Side chain replacements in a minibinder against a HicB-like antitoxin

A tryptophan on a beta strand is the landmark of this binding site, which runs from a sheet, across a proline and glycine loop, to a helix bearing acidic residues and a methionine. The target is a bacterial protein containing a HicB-like antitoxin domain. All the structures and binding outcomes described here are computer predictions, not measurements.

Target sequence: MHYRAVIKRTDDWWIGWLVDLPGVNAQERTREELLESLREGARDMLETEVPFEPGFEMEKVEVPEPEWVFK

Starting binder sequence: SEIEKIKEQLKKNEKHHENQKRAAEMALEKAEKFDDEESKKIKKMAEELLKAHKEVFENFPGDEEKAKKAFSNLYNLYRLYEPYLMSYIFFHPN

The 94-residue binder meets the target with helices 1 and 3. Each variant is made from, and compared with, the best design so far, called the parent sequence. Replacements always refer to binder positions.

The first replacement is Y75L, in helix 3, where the tyrosine hydrogen bonds to target D44 and rests against D44, M45, T48 and V50. According to the model, Y75L likely diminishes binding, and it is dropped. Leucine only grazes target T48 and E49, and hydrogen bonds from helix 1 rearrange. The site probably needs the ring's reach and the hydroxyl's bond to aspartate, and leucine supplies neither.

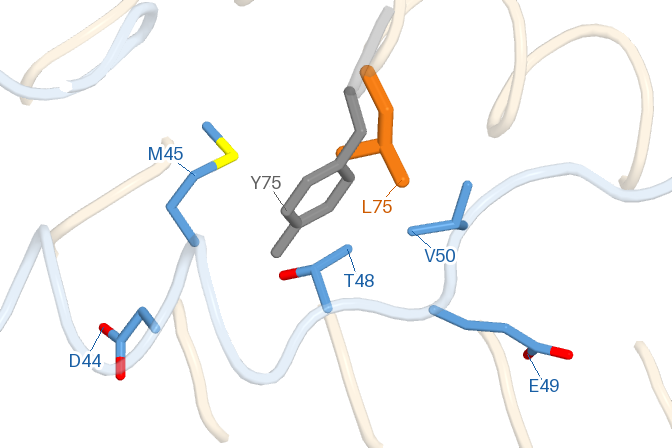
Y75L beside target D44, M45, T48, E49 and V50, with the old side chain gray, the new one orange and target residues blue. Here and below, any dashes link polar atoms that lie close in one sampled model; the text follows the consensus of the predictions, so the two can differ.

R22L changes a helix 1 arginine that just brushes target Q27. It is expected to leave binding as it is, so the parent sequence stands. Leucine settles against Q27, but a nonpolar contact with a polar glutamine apparently adds little.

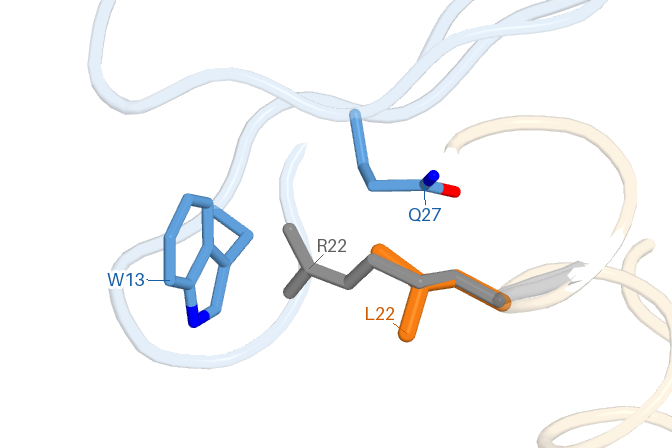
R22L with target W13 and Q27.

N13D/E82W alters both contact helices. Binder N13 touches and hydrogen bonds to target D44, while binder E82 does the same with target N25 and the G23 backbone. In predicted binding, this variant falls far short of the parent sequence and is discarded. The model cannot place it reliably, so there are no new contacts to read. Aspartate may repel D44 and tryptophan may crowd the loop, but the pair does not separate these effects.

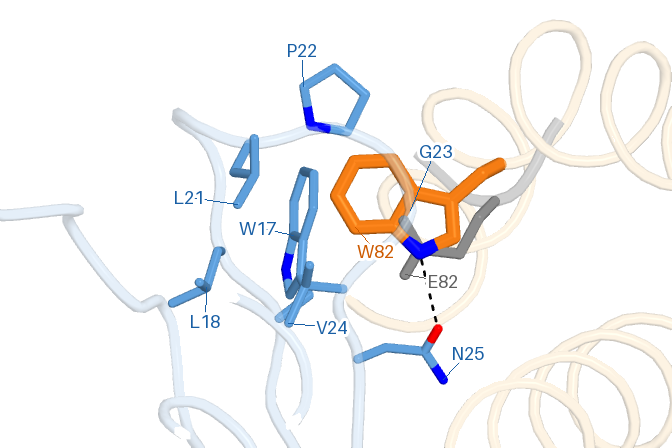
E82W with target W17, P22, G23, N25 and their neighbors.

E82T replaces that same helix 3 glutamate, with its hydrogen bonds to target G23 and N25. It is a predicted gain for binding and enters the parent sequence. Threonine simply lies against G23, without those bonds, and some helix 3 contacts with target P22, V50 and P51 also lapse. A compact, neutral residue may suit this loop because glutamate's hydrogen bonds do not repay the cost of stripping water from its charge.

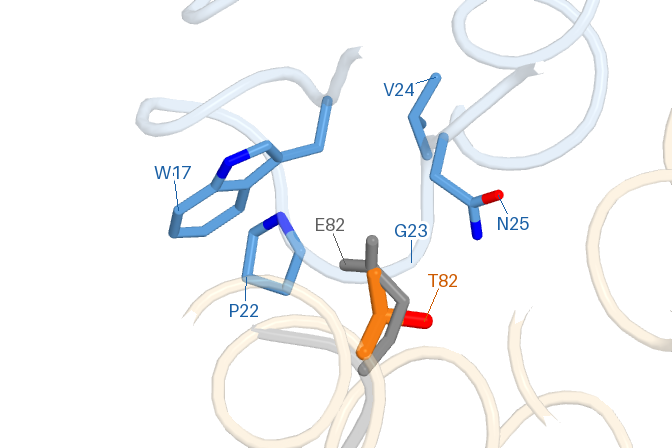
E82T with target W17 and P22 through N25.

N13G removes the helix 1 side chain that hydrogen bonds to target D44. The computed result is no net effect on binding, and asparagine stays. Glycine hardly reaches D44, and binder Q9 loses its bond to target T48. These bonds may be worth little more than the bonds to water that would replace them.

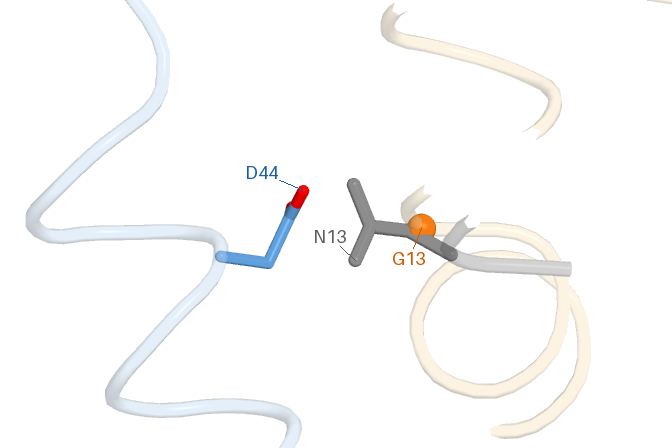
N13G with target D44.

N76E puts a negative charge in helix 3, where asparagine skims target P51. The model suggests no effect on binding, and the replacement is not kept. Glutamate finds no lasting partner on the target, so its charge probably remains in solvent.

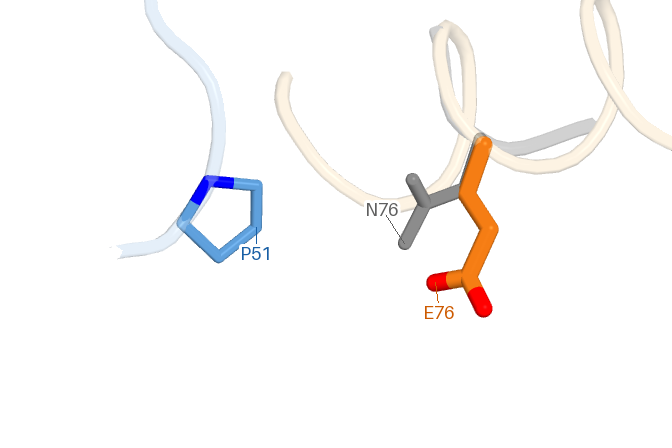
N76E with target P51.

S87A takes the hydroxyl from a helix 3 serine that, in the current parent sequence, lightly touches target W17. Binding is expected to stay the same, and serine is retained. Alanine sits against the tryptophan, but so small a side chain presumably buries too little extra surface to matter.

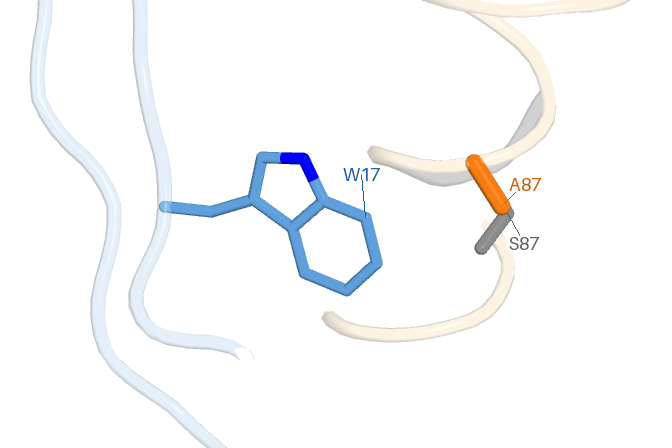
S87A with target W17.

Q20N/N76F shortens a helix 1 glutamine that hydrogen bonds to target N25 and the G23 backbone, and enlarges the asparagine near target P51. The variant's modelled binding parallels that of the parent sequence, so neither replacement is adopted. Binder N20 preserves the bonds, plausibly because it has the same amide group, while F76 makes no persistent contact. Elsewhere, binder K68 and S72 engage target P51, but binder Y75 and T82 lose some packing, and these shifts may cancel.

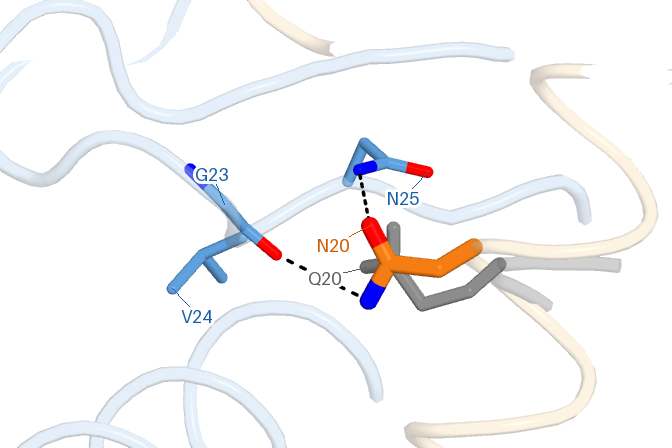
Q20N with target G23, V24 and N25.

E48T lies in helix 2, at a glutamate with no stable contact to the target. It is predicted to be binding-neutral and is set aside. Threonine makes no lasting contact either, as fits a position away from the interface.

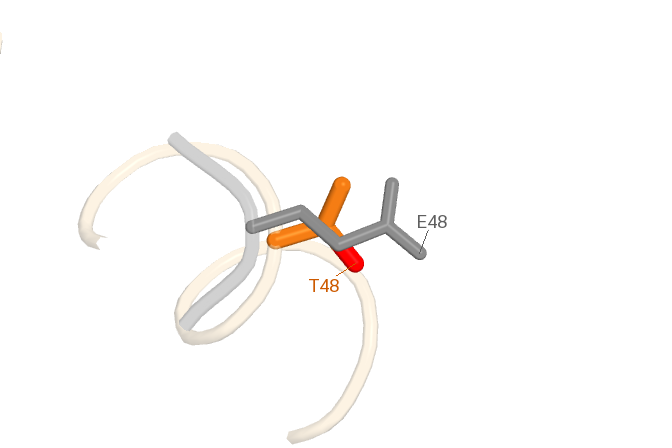
E48T, with no target residue close enough to be drawn.

T82W puts tryptophan in place of the threonine resting on target G23. What follows in the model is impaired binding, so threonine remains. The large ring spreads over target W17, V19, P22 and G23, and among other shifts, binder M26 leaves target I15. Touching more of the target need not mean fitting it better: bulk here may disturb how the helices sit, consistent with threonine also outdoing the longer glutamate.

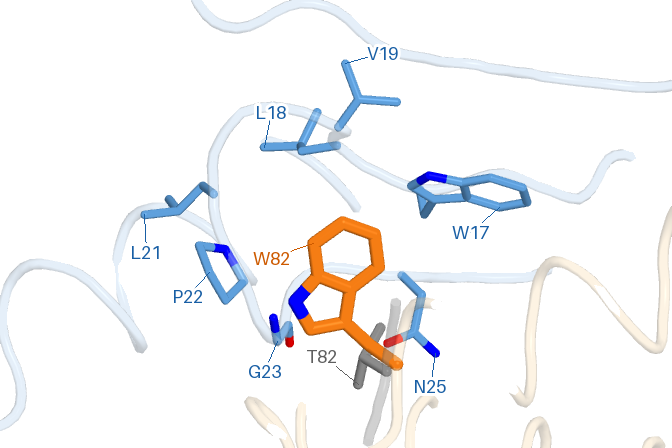
T82W with target W17, V19, P22, G23 and their neighbors.

F90L changes a helix 3 phenylalanine that lies across the target's sheet, on V6, I7, K8, I15, G16 and W17. By the model's account it likely weakens binding, and it is rejected. Leucine holds on to target K8 and I15, and its backbone gains a hydrogen bond to K8, but the remaining contacts go. A flat aromatic ring probably covers this patch in a way that a smaller, branched chain cannot.

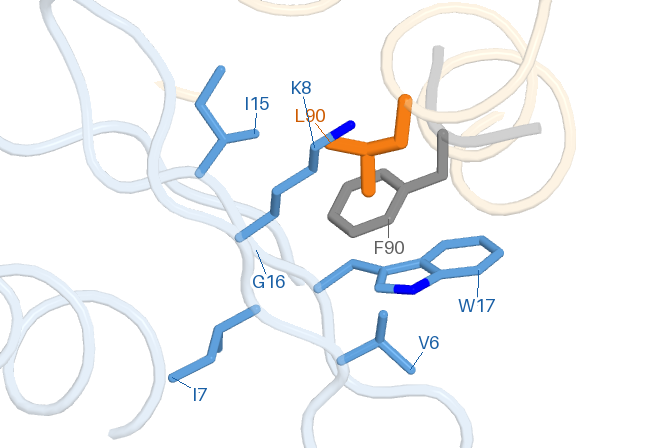
F90L with target V6, I7, K8, I15, G16 and W17.

R22L is now tried with T82 in place, the arginine again only brushing target Q27. It is expected to leave binding unchanged and is not carried forward. Leucine leans on Q27 and binder T82 gains contact with target N25, but neither seems to contribute much.

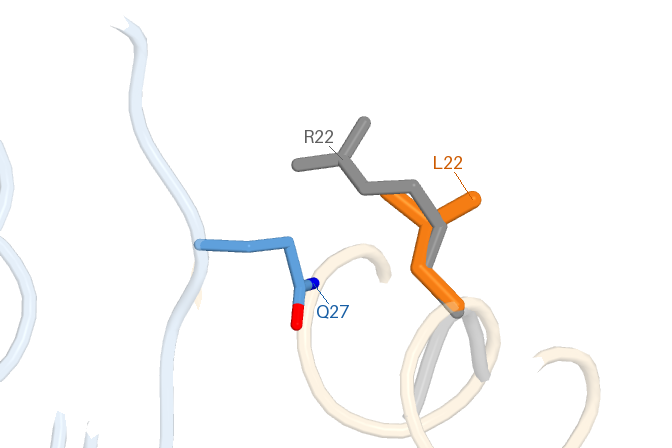
R22L with target Q27.

F71S exchanges a helix 3 phenylalanine, which lies against target T48, for a small polar residue. The variant's predicted binding matches that of the parent sequence, which stays as it is. Serine has no regular contact, and both the binder Q9 bond to target T48 and the binder K12 salt bridge to target E47 disappear. This edge of the interface appears to bear little load.

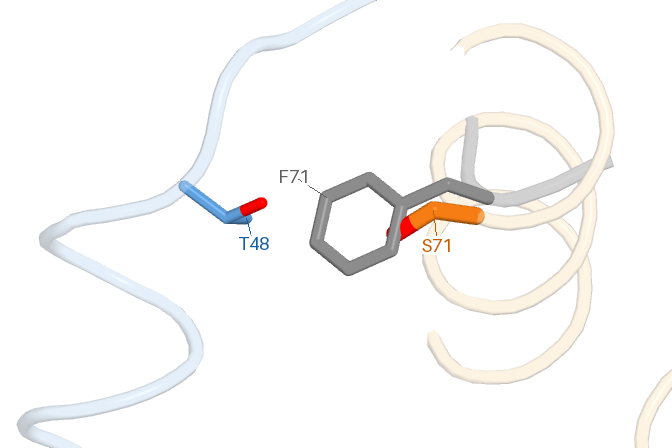
F71S with target T48.

A23T enlarges a helix 1 alanine that scarcely meets target N25 and Q27. It is computed to be neutral for binding and is left out. Threonine hydrogen bonds to both residues, but among other adjustments, binder Q20 and T82 lose their contacts with target G23. The new bonds may only compensate for what is displaced.

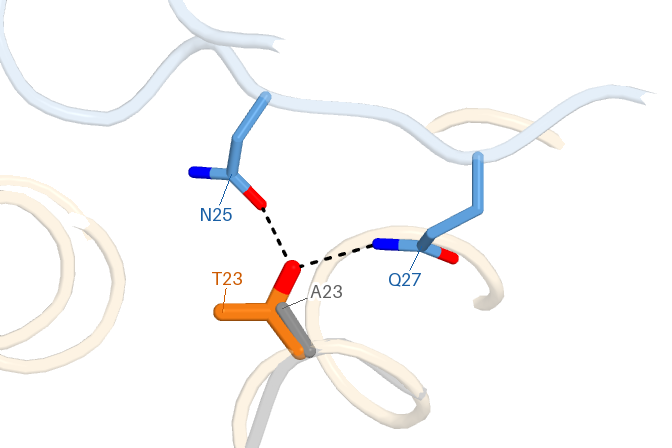
A23T with target N25 and Q27.

R79H changes a helix 3 arginine that lies along target M45. The predicted consequence is a large loss of binding, and arginine is kept. Histidine gives up M45 and only grazes target P22. Binder N13 and Y75 also lose their hydrogen bonds to target D44, while contacts appear around target T48, V50 and P51. Arginine's long, partly nonpolar chain probably covers the methionine and helps seat its neighbors, which a short ring may be unable to do.

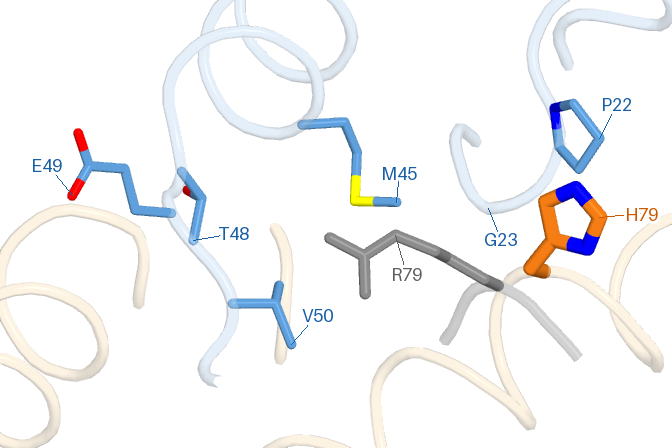
R79H with target P22, G23, M45 and T48 through V50.

R22N places a short amide where the helix 1 arginine glances off target Q27. From what the model says, it likely enhances binding, and it joins the parent sequence. Asparagine makes equally faint contact with Q27, so the contacts do not explain the gain. Removing the charge seems insufficient by itself, since leucine does that without predicted benefit.

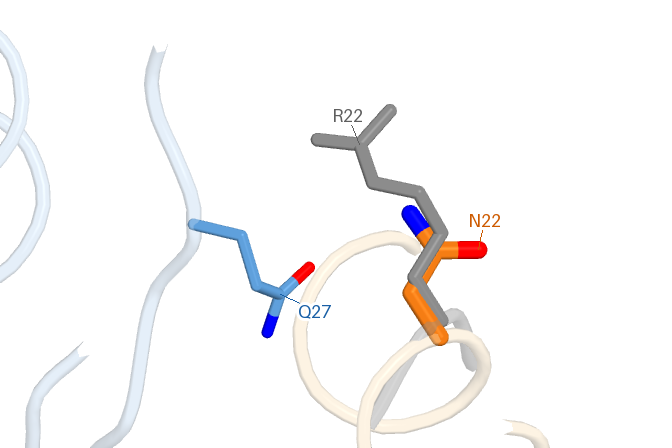
R22N with target Q27.

N19H sits a turn away in helix 1, where asparagine touches target A26 and uses its own backbone to hydrogen bond to target Q27. It is expected to improve binding and is carried forward. Histidine keeps those interactions, nestles against Q27, and adds hydrogen bonds to the Q27 backbone and to the side chains of target Q27 and E28. Its ring can both donate and accept hydrogen bonds, which likely suits this polar strand.

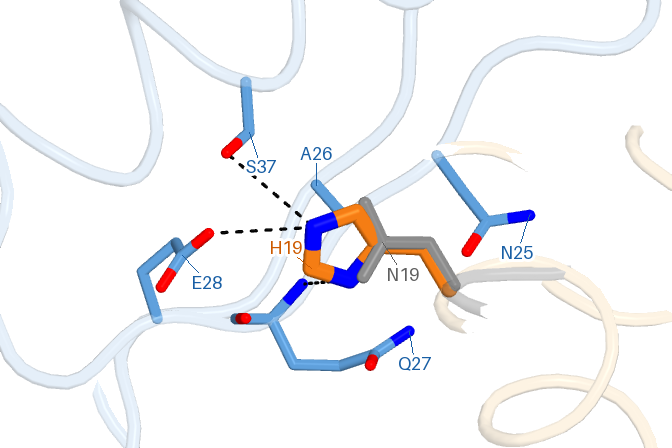
N19H with target N25, A26, Q27, E28 and S37.

F90W enlarges the ring that covers target V6 through K8 and I15 through W17. In the model, this variant's binding greatly underperforms that of the parent sequence, so phenylalanine stays. Tryptophan touches the same residues except G16, and contacts alone hardly account for so large a drop. Since leucine also fares worse, the patch probably selects for phenylalanine's particular size and shape.

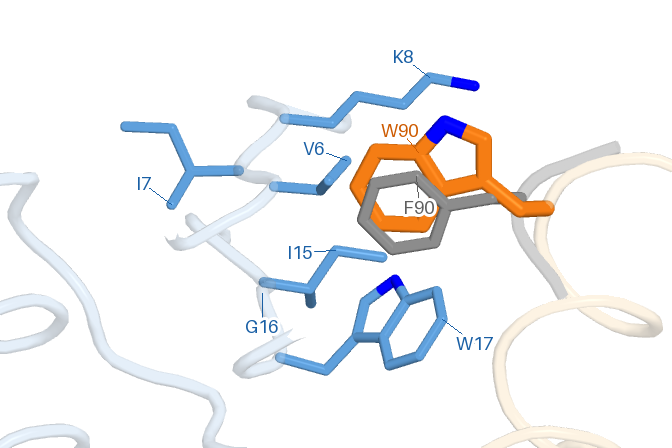
F90W with target V6, I7, K8, I15, G16 and W17.

A23G/K66E trims the helix 1 alanine in marginal contact with target N25 and Q27, and reverses the charge at a helix 3 lysine with no lasting target contact. The pair is a predicted gain for binding, and both replacements are kept. Glycine remains in marginal contact, and glutamate has no stable partner. However, binder H16 and Q20 now press against target V24, and Q20 moves a hydrogen bond from the backbone of target G23 to that of N25. Losing the methyl group may let helix 1 settle differently, or the charge may act at a distance, but neither replacement can be credited alone.

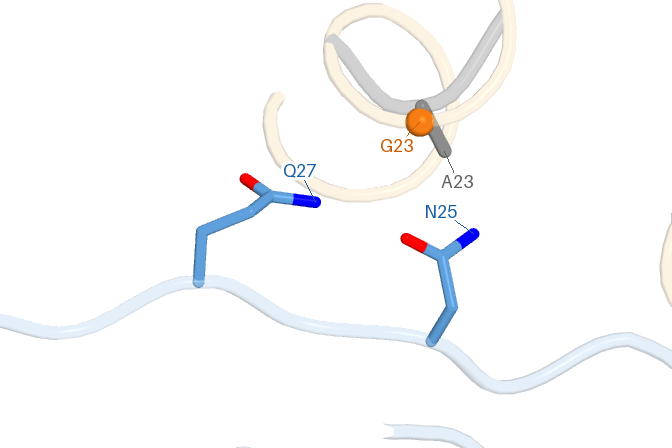
A23G with target N25 and Q27.

The best design overall is N19H/R22N/A23G/K66E/E82T, which is predicted to bind far better than the starting sequence. In its confidently modelled interface, binder N22 hydrogen bonds to target Q27, and binder H19 also bonds to target S37.

Final binder sequence: SEIEKIKEQLKKNEKHHEHQKNGAEMALEKAEKFDDEESKKIKKMAEELLKAHKEVFENFPGDEEEAKKAFSNLYNLYRLYTPYLMSYIFFHPN

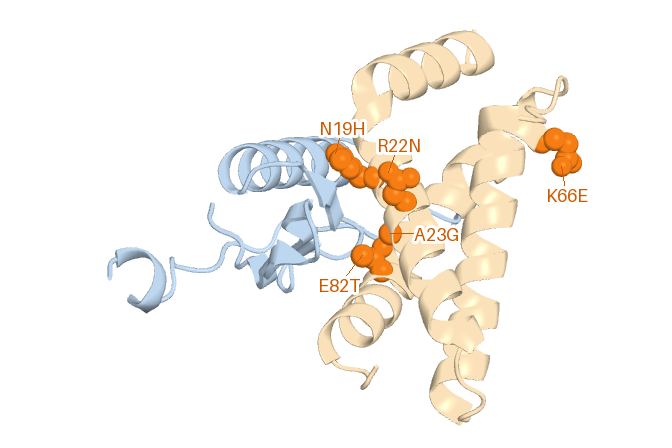
The whole final complex, with the target pale blue, the binder pale orange and the side chains that differ from the start as orange spheres.

Against this target, the predictions favor a binder anchored through helix 3. They call for phenylalanine at position 90, on the sheet around target I15 and W17; arginine at 79, along target M45; and tyrosine at 75, hydrogen bonding to target D44. Position 82 does best with a compact, neutral threonine beside target G23. On helix 1, they favor histidine at 19, bonding to target Q27 and E28, and asparagine at 22. Glycine at binder position 23 and glutamate at 66 are supported only as a pair.

Binder positions 13, 48, 71, 76 and 87 tolerate the single replacements tried, with no predicted gain. The choices to avoid are leucine at 75 or 90, tryptophan at 82, and especially histidine at 79, tryptophan at 90 and the N13D/E82W combination. Overall, the predictions favor closely fitted side chains over the target's nonpolar patches, little bulk at its loop, and hydrogen bonding partners along its polar strand.